The target is an EfeO-type cupredoxin-like domain-containing protein from Methanoculleus.

Target sequence: MTPEAARAAERATVAIAAENFGFSTEAITVPAGAEVTIEFDNRDDGVPHNVAVYTDSSAAEAIFVGEIVTGPTRTTYIFTAPETPGNYFFRCDVHPSMHGAFIVA

Starting nanobody, numbered sequentially along the chain: QVQLQESGGGSVQAGGSLRLSCVASGSFSSIFTMDWYRQAPGKQRELVAGITLGGLIFYGDFVKGRFTISRDNAKNTVYLQMDSLKPEDTAVYYCAADVKLRNGEYYLYWGHGTQVTVSS

Co-folded model of the target and the binder:
């Protein structure tokens, strides 16, 4: 038996930082159904931030809600992306003006 | 449009107190998070305090219990009570607000700042 089946699993690693009430990117693109690793770097000293992913900008239905961390802090979020390709939504739950597109391709 | 107007700055002796206010006005649906920042000459702007609509409160490390943030949602106003002031608290203090506009989108707005001067 070979380890090729484990290597066939789709994986995506994304680095995103929070600084001065802004994310370092306006878009995250991952394959459908991928195991997503977000390496989150909250650079805002004393400020709580997270990354949360929702089906749309209403934030009514969550796909993943990262733990809120107070900066400066680096943390890792791991979750499975939706199986359905499309444009989803990510934001900081403390500061919703910090947001972008979570694109599943 | 949304405007933020700070007030309550001024000069005080070390050990004294000041209370800052920031009023949001204009066309918006709601204000989610209101924050205070400060910037001293030659230094980078730093967070002083923040408060969300849901009641989450946070402070910069240098505050060490000397300042208290609060808000009055009916007046769209955030307050910063500053006690035990030190000369190193001398700075321009800025209000910022994460505001939900009527189209449902959120934007960050900044005030013009108010000077706080603390003499030894």
């Amino acid at each position: 038996m070979t380890p090729e089946a484990a290597r066939a699993a789709e994986r995506a690693t994304v680095a995103i930082a929070a600084e001065n009430f802004g994310f370092s990117t306006e878009a995250i693109t991952v394959p459908a159904g991928a195991e997503v690793t977000i390496e989150f770097d909250n650079r805002d000293d004393g400020v709580p931030h997270n990354v949360a992913v929702y089906t749309d900008s209403s934030a009514a239905e969550a796909i993943f809600v990262g733990e809120i961390v107070t900066g400066p802090t680096r943390t890792t979020y791991i979750f499975t992306a939706p199986e359905t390709p499309g444009n989803y939504f990510f934001r900081c739950d403390v500061h919703p003006s910090m947001h972008g597109a979570f694109i599943v391709a | 449009q949304v405007q933020l107007q700070e007030s309550g700055g001024g000069s005080v002796q070390a050990g004294g107190s000041l209370r800052l206010s920031c009023v949001a006005s204009g066309s918006f649906s709601s204000i989610f998070t209101m924050d205070w920042y400060r910037q001293a000459p030659g230094k980078q702007r730093e967070l002083v305090a923040g408060i969300t609509l849901g009641g989450l409160i946070f402070y910069g490390d240098f505050v060490k219990g000397r300042f208290t943030i609060s808000r009055d949602n009916a007046k769209n106003t955030v307050y910063l009570q500053m006690d035990s002031l030190k000369p190193e608290d001398t700075a321009v203090y800025y209000c910022a607000a994460d505001v939900k506009l009527r189209n449902g989108e959120y934007y960050l707005y900044w005030g013009h700042g108010t000077q706080v001067t603390v003499s030894s």

Nothing here was measured: every structure and every effect on binding is a computational prediction.

The first mutant, F32->E in CDR1, is predicted to bind better than the starting nanobody. The phenylalanine lies against the target's V94 and P96, and the glutamate keeps only P96. Elsewhere, the binder's D35 gains a hydrogen bond to target H95, and its Y106 gains one to target R91 and a contact with target F89, while binder L56 leaves V94. The benefit may come from this resettling more than from the new charge itself. This mutant becomes the current lead.

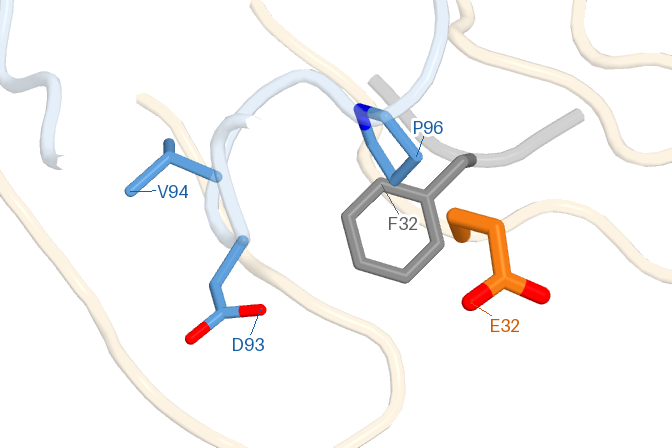
F32->E beside target D93, V94 and P96, with the old side chain in gray, the new one in orange and the target's residues in blue. These views use one predicted model apiece and draw its polar contacts as dashes; only those that persist from model to model count as bonds in the text.

With T33->W, at the next position in CDR1, predicted affinity is much lower. The threonine hydrogen-bonds to the backbone of target V94, whereas the tryptophan mutant cannot be placed reliably on the target. A small side chain that reaches the target's main chain probably has little room around it, and an indole would both crowd the site and remove the hydroxyl.

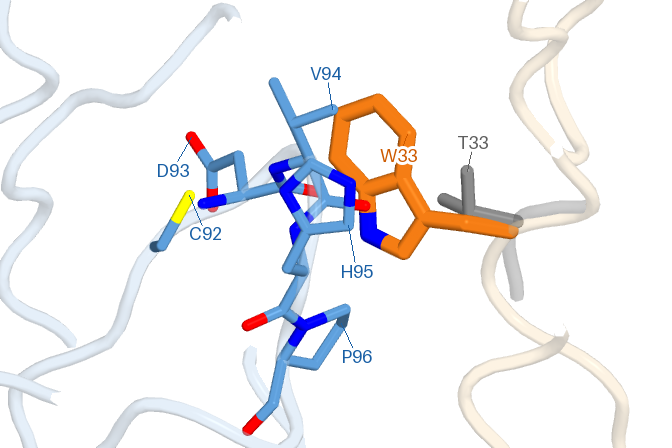
T33->W laid onto the earlier design's pose, with target C92, D93, V94, H95 and P96.

The CDR2 replacement F58->Y is predicted to be beneficial. In the current lead the phenylalanine rests against target P48 and V94. Tyrosine preserves both contacts and adds a hydrogen bond to target H95. The two side chains differ only by a hydroxyl, so the likely explanation is that the ring keeps its nonpolar seat and now delivers a polar group to the histidine. The current lead now carries F32->E + F58->Y.

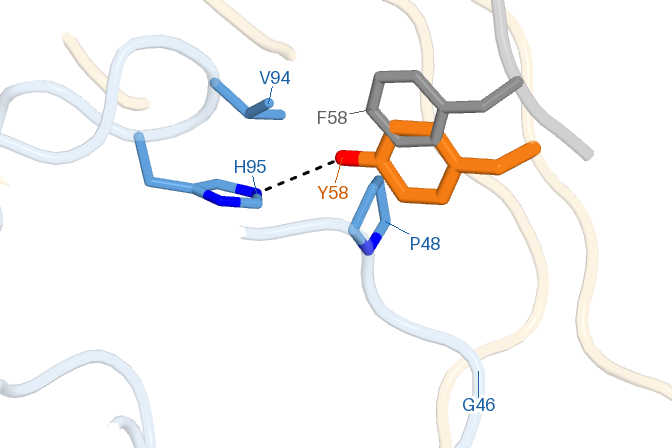
F58->Y with target G46, P48, V94 and H95.

T33->W, made this time on the lead containing Y58, is predicted to bind far worse. Here the threonine touches target H95 as well as bonding to the V94 backbone, and with tryptophan there is again no trustworthy model of the complex. The change in CDR2 does not seem to have made room for a large ring.

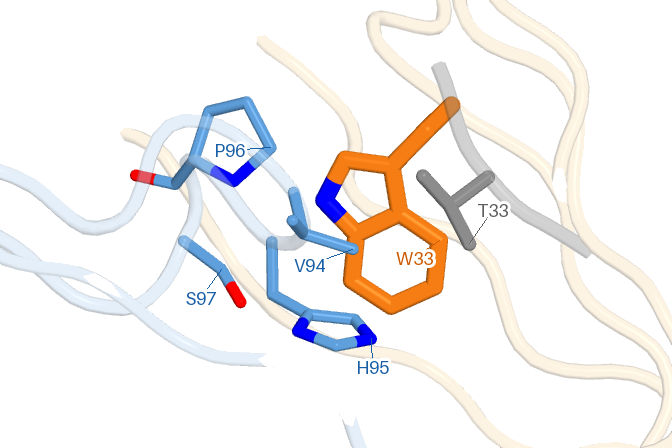
T33->W with target V94, H95, P96 and S97.

A smaller replacement at the same position, T33->D, is predicted to be deleterious. Aspartate stays against target H95 but loses the hydrogen bond to the V94 backbone. The binder's Y58 also moves from target V94 to V47, and its Y106 loses the bond to target R91. Modest size is apparently not enough. Threonine can donate a hydrogen bond, which a carboxylate cannot, and that may be what this stretch of backbone needs.

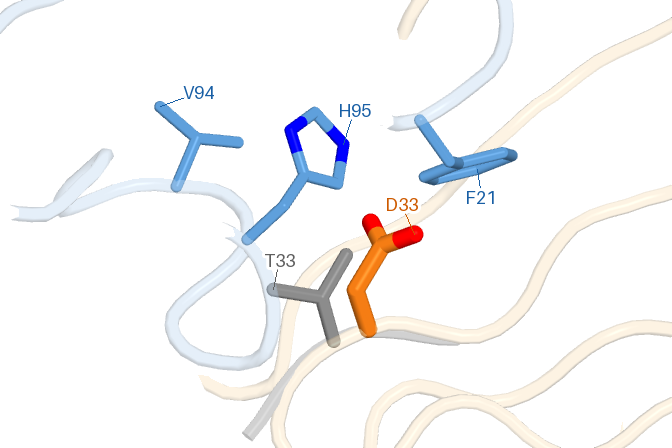
T33->D with target F21, V94 and H95.

In CDR3, L108->N gives a lower predicted affinity. The leucine sits against target F21, while the asparagine leaves that ring and only grazes target S97. The binder's framework residue L47 also loses contact with target G46. A polar amide is presumably a poor substitute for an aliphatic group beside a phenyl ring, so L108 stays.

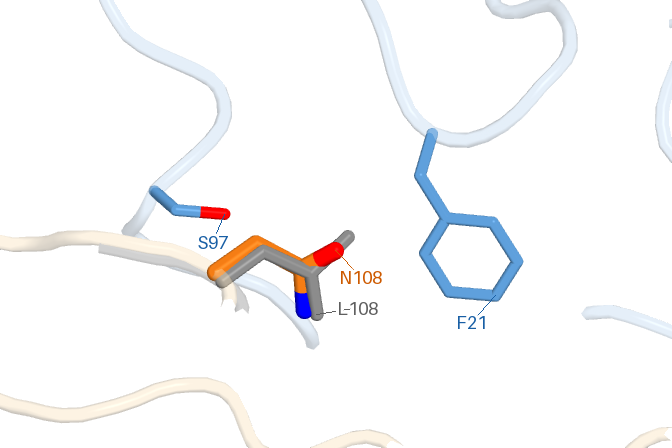
L108->N with target F21 and S97.

Y106->D, also in CDR3, is predicted to be neutral. In the current lead the tyrosine hydrogen-bonds to target R91 and lies across P96 and S97, and the aspartate retains only P96. Meanwhile binder L56 picks up target P48, and binder Y58 loses V94. That so much can be given up without a clear cost suggests the R91 bond is dispensable. With no gain, the replacement is not carried forward.

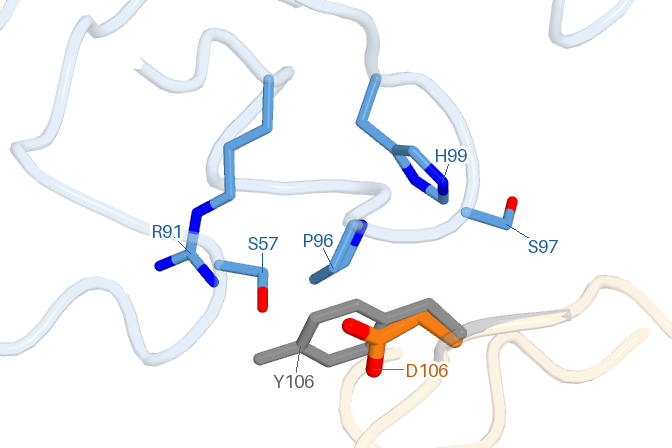
Y106->D with target S57, R91, P96, S97 and H99.

The L108->M mutant is predicted to bind worse than the current lead. Methionine keeps the leucine's contact with target F21 and even reaches H95, so the contacts alone do not account for the drop. One possibility is that the compact, branched leucine fits better than a longer, flexible chain that has to be ordered on binding.

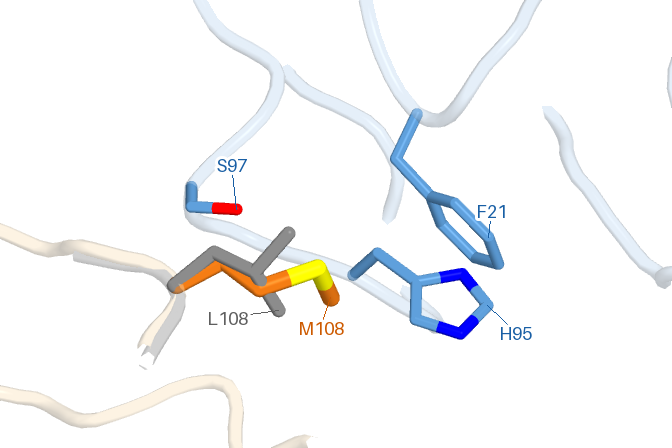
L108->M with target F21, H95 and S97.

Predicted affinity is essentially unchanged by Y106->H. The imidazole covers target P96 and S97 as the tyrosine does, but makes no hydrogen bond to R91. As with aspartate, binder L56 gains target P48 and binder Y58 loses V94. This supports the idea that the bond to the arginine is optional, and the lead keeps its tyrosine.

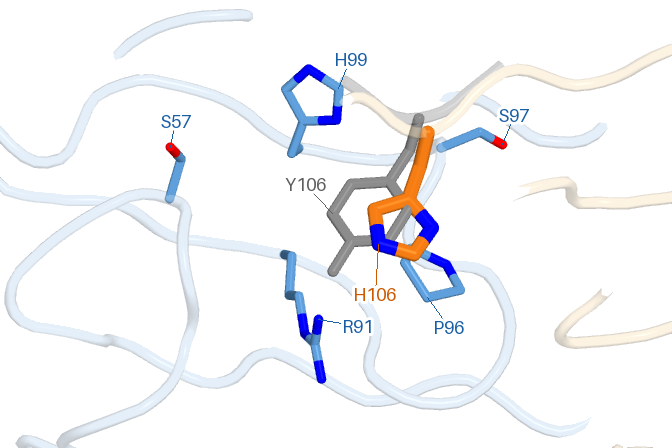
Y106->H with target S57, R91, P96, S97 and H99.

At the neighboring CDR3 position, Y107->A is predicted to be neutral. Tyrosine and alanine alike make only glancing contact with target S97, so the ring probably contributes little to the interface. The same small CDR2 shift appears, with L56 meeting target P48 and Y58 leaving target V94. The current lead is unchanged.

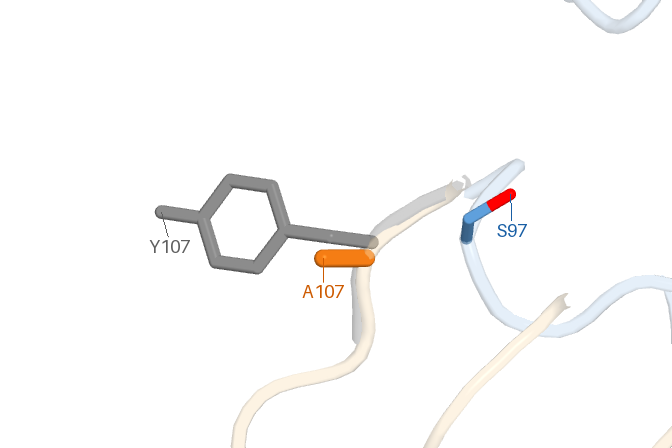
Y107->A with target S97.

Back in CDR2, Y58->H is predicted to be strongly deleterious. Histidine still touches target P48, but it loses both the contact with V94 and the hydrogen bond to H95. The smaller, more polar ring is probably unable to span the distance that tyrosine does. Since Y58 leaves V94 in several neutral mutants, the lost bond and the poorer nonpolar surface are the likelier causes.

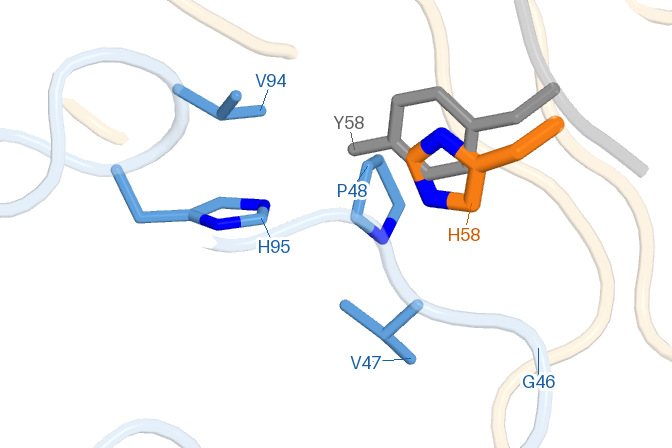
Y58->H with target G46, V47, P48, V94 and H95.

D98->T, in CDR3, is predicted to bind much worse. The aspartate nestles against target H95, P96 and S97, and hydrogen-bonds to both the backbone and the side chain of S97. With threonine, no dependable binding arrangement emerges. A carboxylate can accept hydrogen bonds from a backbone amide and a serine hydroxyl at once, which threonine would struggle to do, so D98 looks like an anchor for the interface.

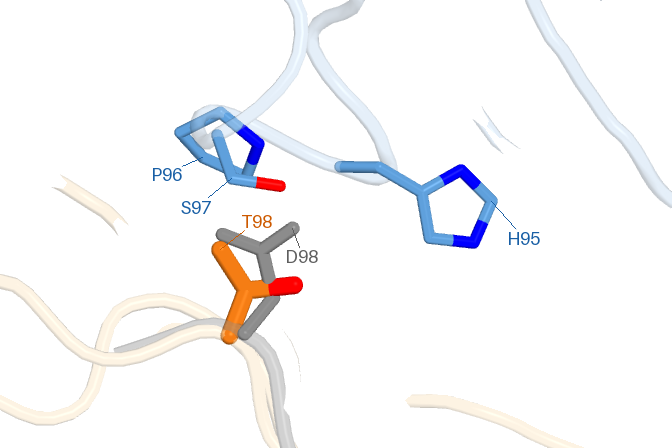
D98->T with target H95, P96 and S97.

The Y107->T mutant is predicted to bind about as well as the current lead. Threonine brushes target S97 just as the tyrosine does, and nothing changes elsewhere. A branched polar side chain seems to find nothing to gain or disturb here, and it is not adopted.

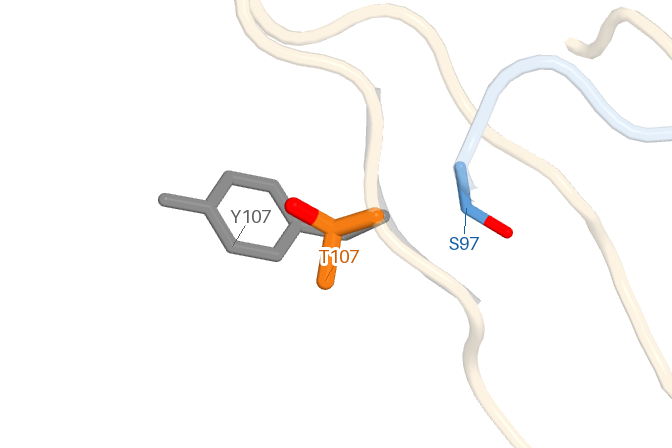
Y107->T with target S97.

For Y106->L, predicted affinity is lower. Leucine keeps the contacts with target P96 and S97 and loses the hydrogen bond to R91, while binder L56 gains a contact with target V94. The missing bond is an insufficient explanation, because aspartate and histidine lose it at no clear cost. A purely aliphatic group may be less comfortable at this partly polar site.

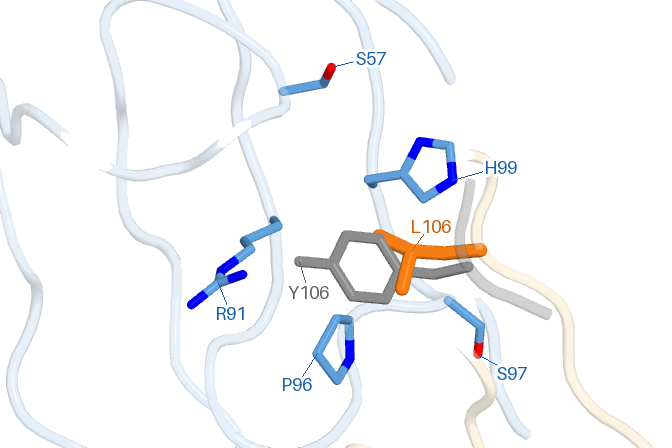
Y106->L with target S57, R91, P96, S97 and H99.

Y107->S makes no appreciable difference to predicted affinity. Serine, like tyrosine, only skims target S97, and the other contacts hold. Taken with alanine and threonine, this suggests that binder position 107 is peripheral, with little riding on its side chain. The lead retains Y107.

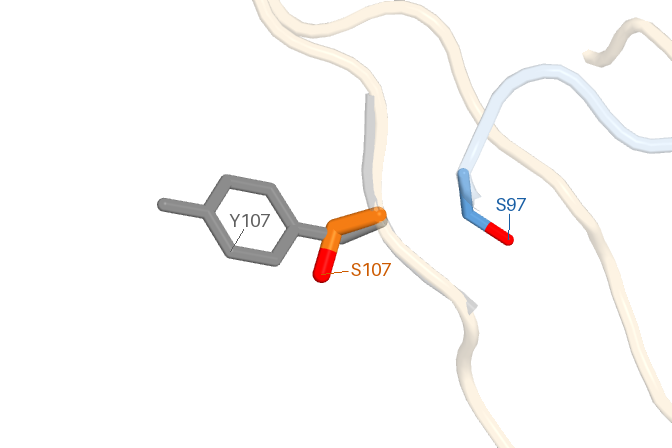
Y107->S with target S97.

With Y106->E, the nanobody is predicted to bind far worse. Glutamate keeps target P96 but loses S97 and the bond to R91, and it forms no salt bridge with that arginine. Binder L47 loses target G46, and binder Y58 moves from target V94 to V47. Aspartate has the same charge and the same direct contact yet is neutral, so the contacts do not explain the size of the loss. The longer chain may place its charge less favorably.

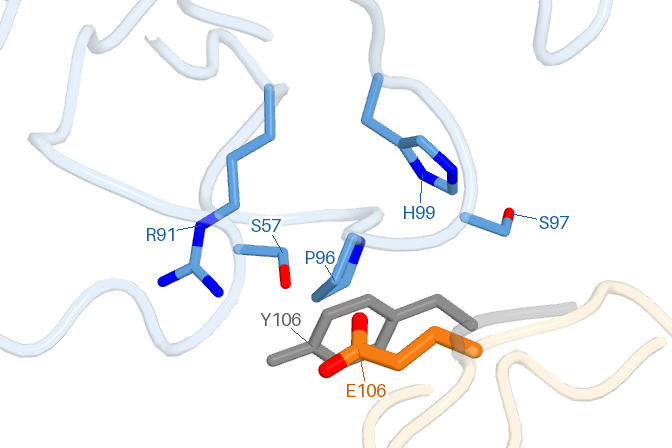
Y106->E with target S57, R91, P96, S97 and H99.

L108->F is predicted to be strongly deleterious. Phenylalanine contacts target F21 as leucine does, and no other contact is lost, leaving the cause unclear. Pairing two aromatic rings might seem attractive, but the larger, rigid side chain may fit the space poorly. Together with asparagine and methionine, it suggests that this site selects for shape as well as nonpolar character.

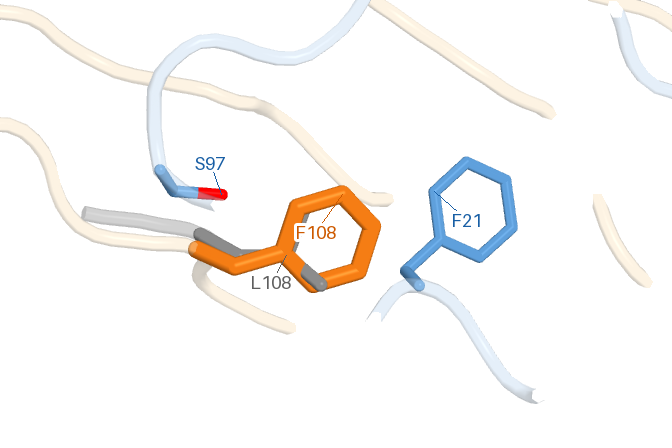
L108->F with target F21 and S97.

Predicted affinity is much lower for Y58->I. Isoleucine keeps target V94 and meets I68, but loses P48 and the hydrogen bond to H95, and the whole nanobody shifts. In its framework, Y37 leaves target F21 and L47 leaves target G46 and V47. New contacts, from binder T33 to target V94 and a hydrogen bond from binder Q44 to target D45, do not compensate. The long, flat tyrosine probably helps set the binder's orientation in a way a short branched side chain cannot.

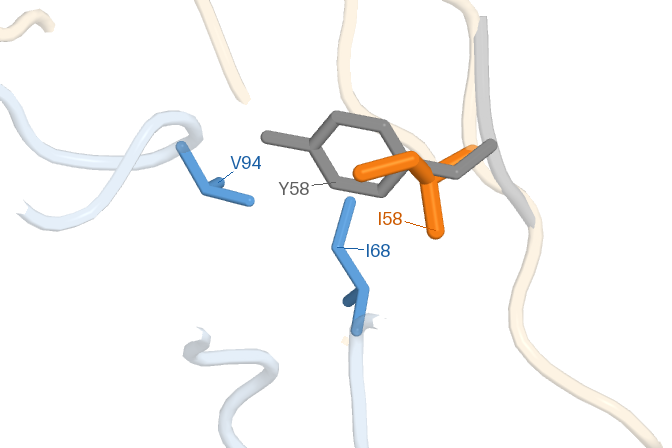
Y58->I with target I68 and V94, the old binder laid onto the new pose.

The Y106->K mutant is predicted to bind much worse. Where tyrosine bonds to target R91 and covers P96 and S97, lysine gives no credible complex whose contacts could be compared. Repulsion from R91 is a plausible contributor. Given the glutamate result, however, long charged side chains of either sign may suit this position badly.

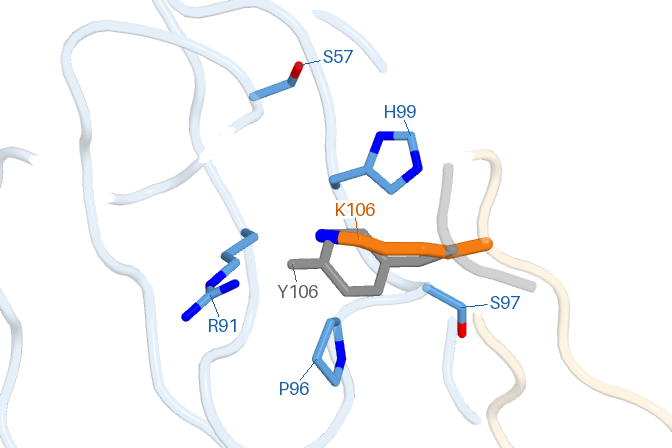
Y106->K with target S57, R91, P96, S97 and H99.

The best design overall is F32->E + F58->Y. It is predicted to bind far better than the starting nanobody, although confidence in its modelled interface is only moderate.

Final sequence: QVQLQESGGGSVQAGGSLRLSCVASGSFSSIETMDWYRQAPGKQRELVAGITLGGLIYYGDFVKGRFTISRDNAKNTVYLQMDSLKPEDTAVYYCAADVKLRNGEYYLYWGHGTQVTVSS

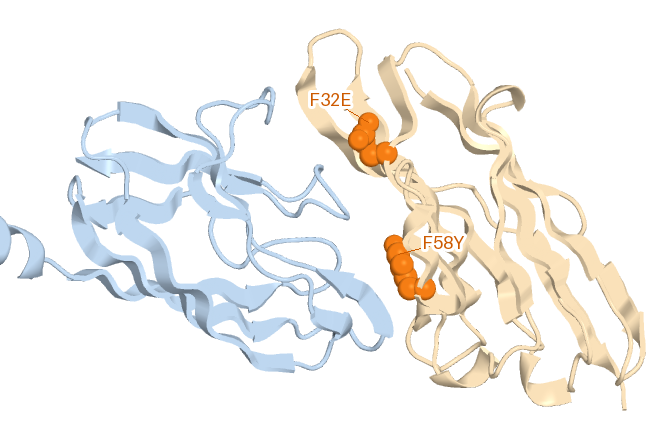
The final complex, with the target in pale blue, the binder in pale orange and the side chains that differ from the start as orange spheres.

The predictions favor a binder that grips the target's loop from V94 to S97 with well-placed hydrogen bonds. On the binder, that means a small hydroxyl-bearing threonine at 33 for the V94 backbone, an aspartate at 98 for S97, and a tyrosine at 58 that rests on P48 and V94 while bonding to H95. Binder D35 also bonds to H95, though it was not varied. At 32, beside target P96, glutamate is preferred to phenylalanine, possibly for its indirect effects.

Nonpolar contacts flank this loop. Target F21 meets binder Y37, L108 and W110, with leucine the best residue tried at 108, and target G46 and V47 meet binder L47. Binder D61 remains near the like-charged target D45, a possible liability that is untested. Binder position 106 accepts tyrosine, histidine or aspartate, and 107 tolerates small residues with no predicted gain.

The predictions argue against bulk or a negative charge at 33, threonine at 98, histidine or isoleucine at 58, and polar, longer or aromatic substitutes for L108. At 106 they disfavor leucine and, more strongly, glutamate and lysine.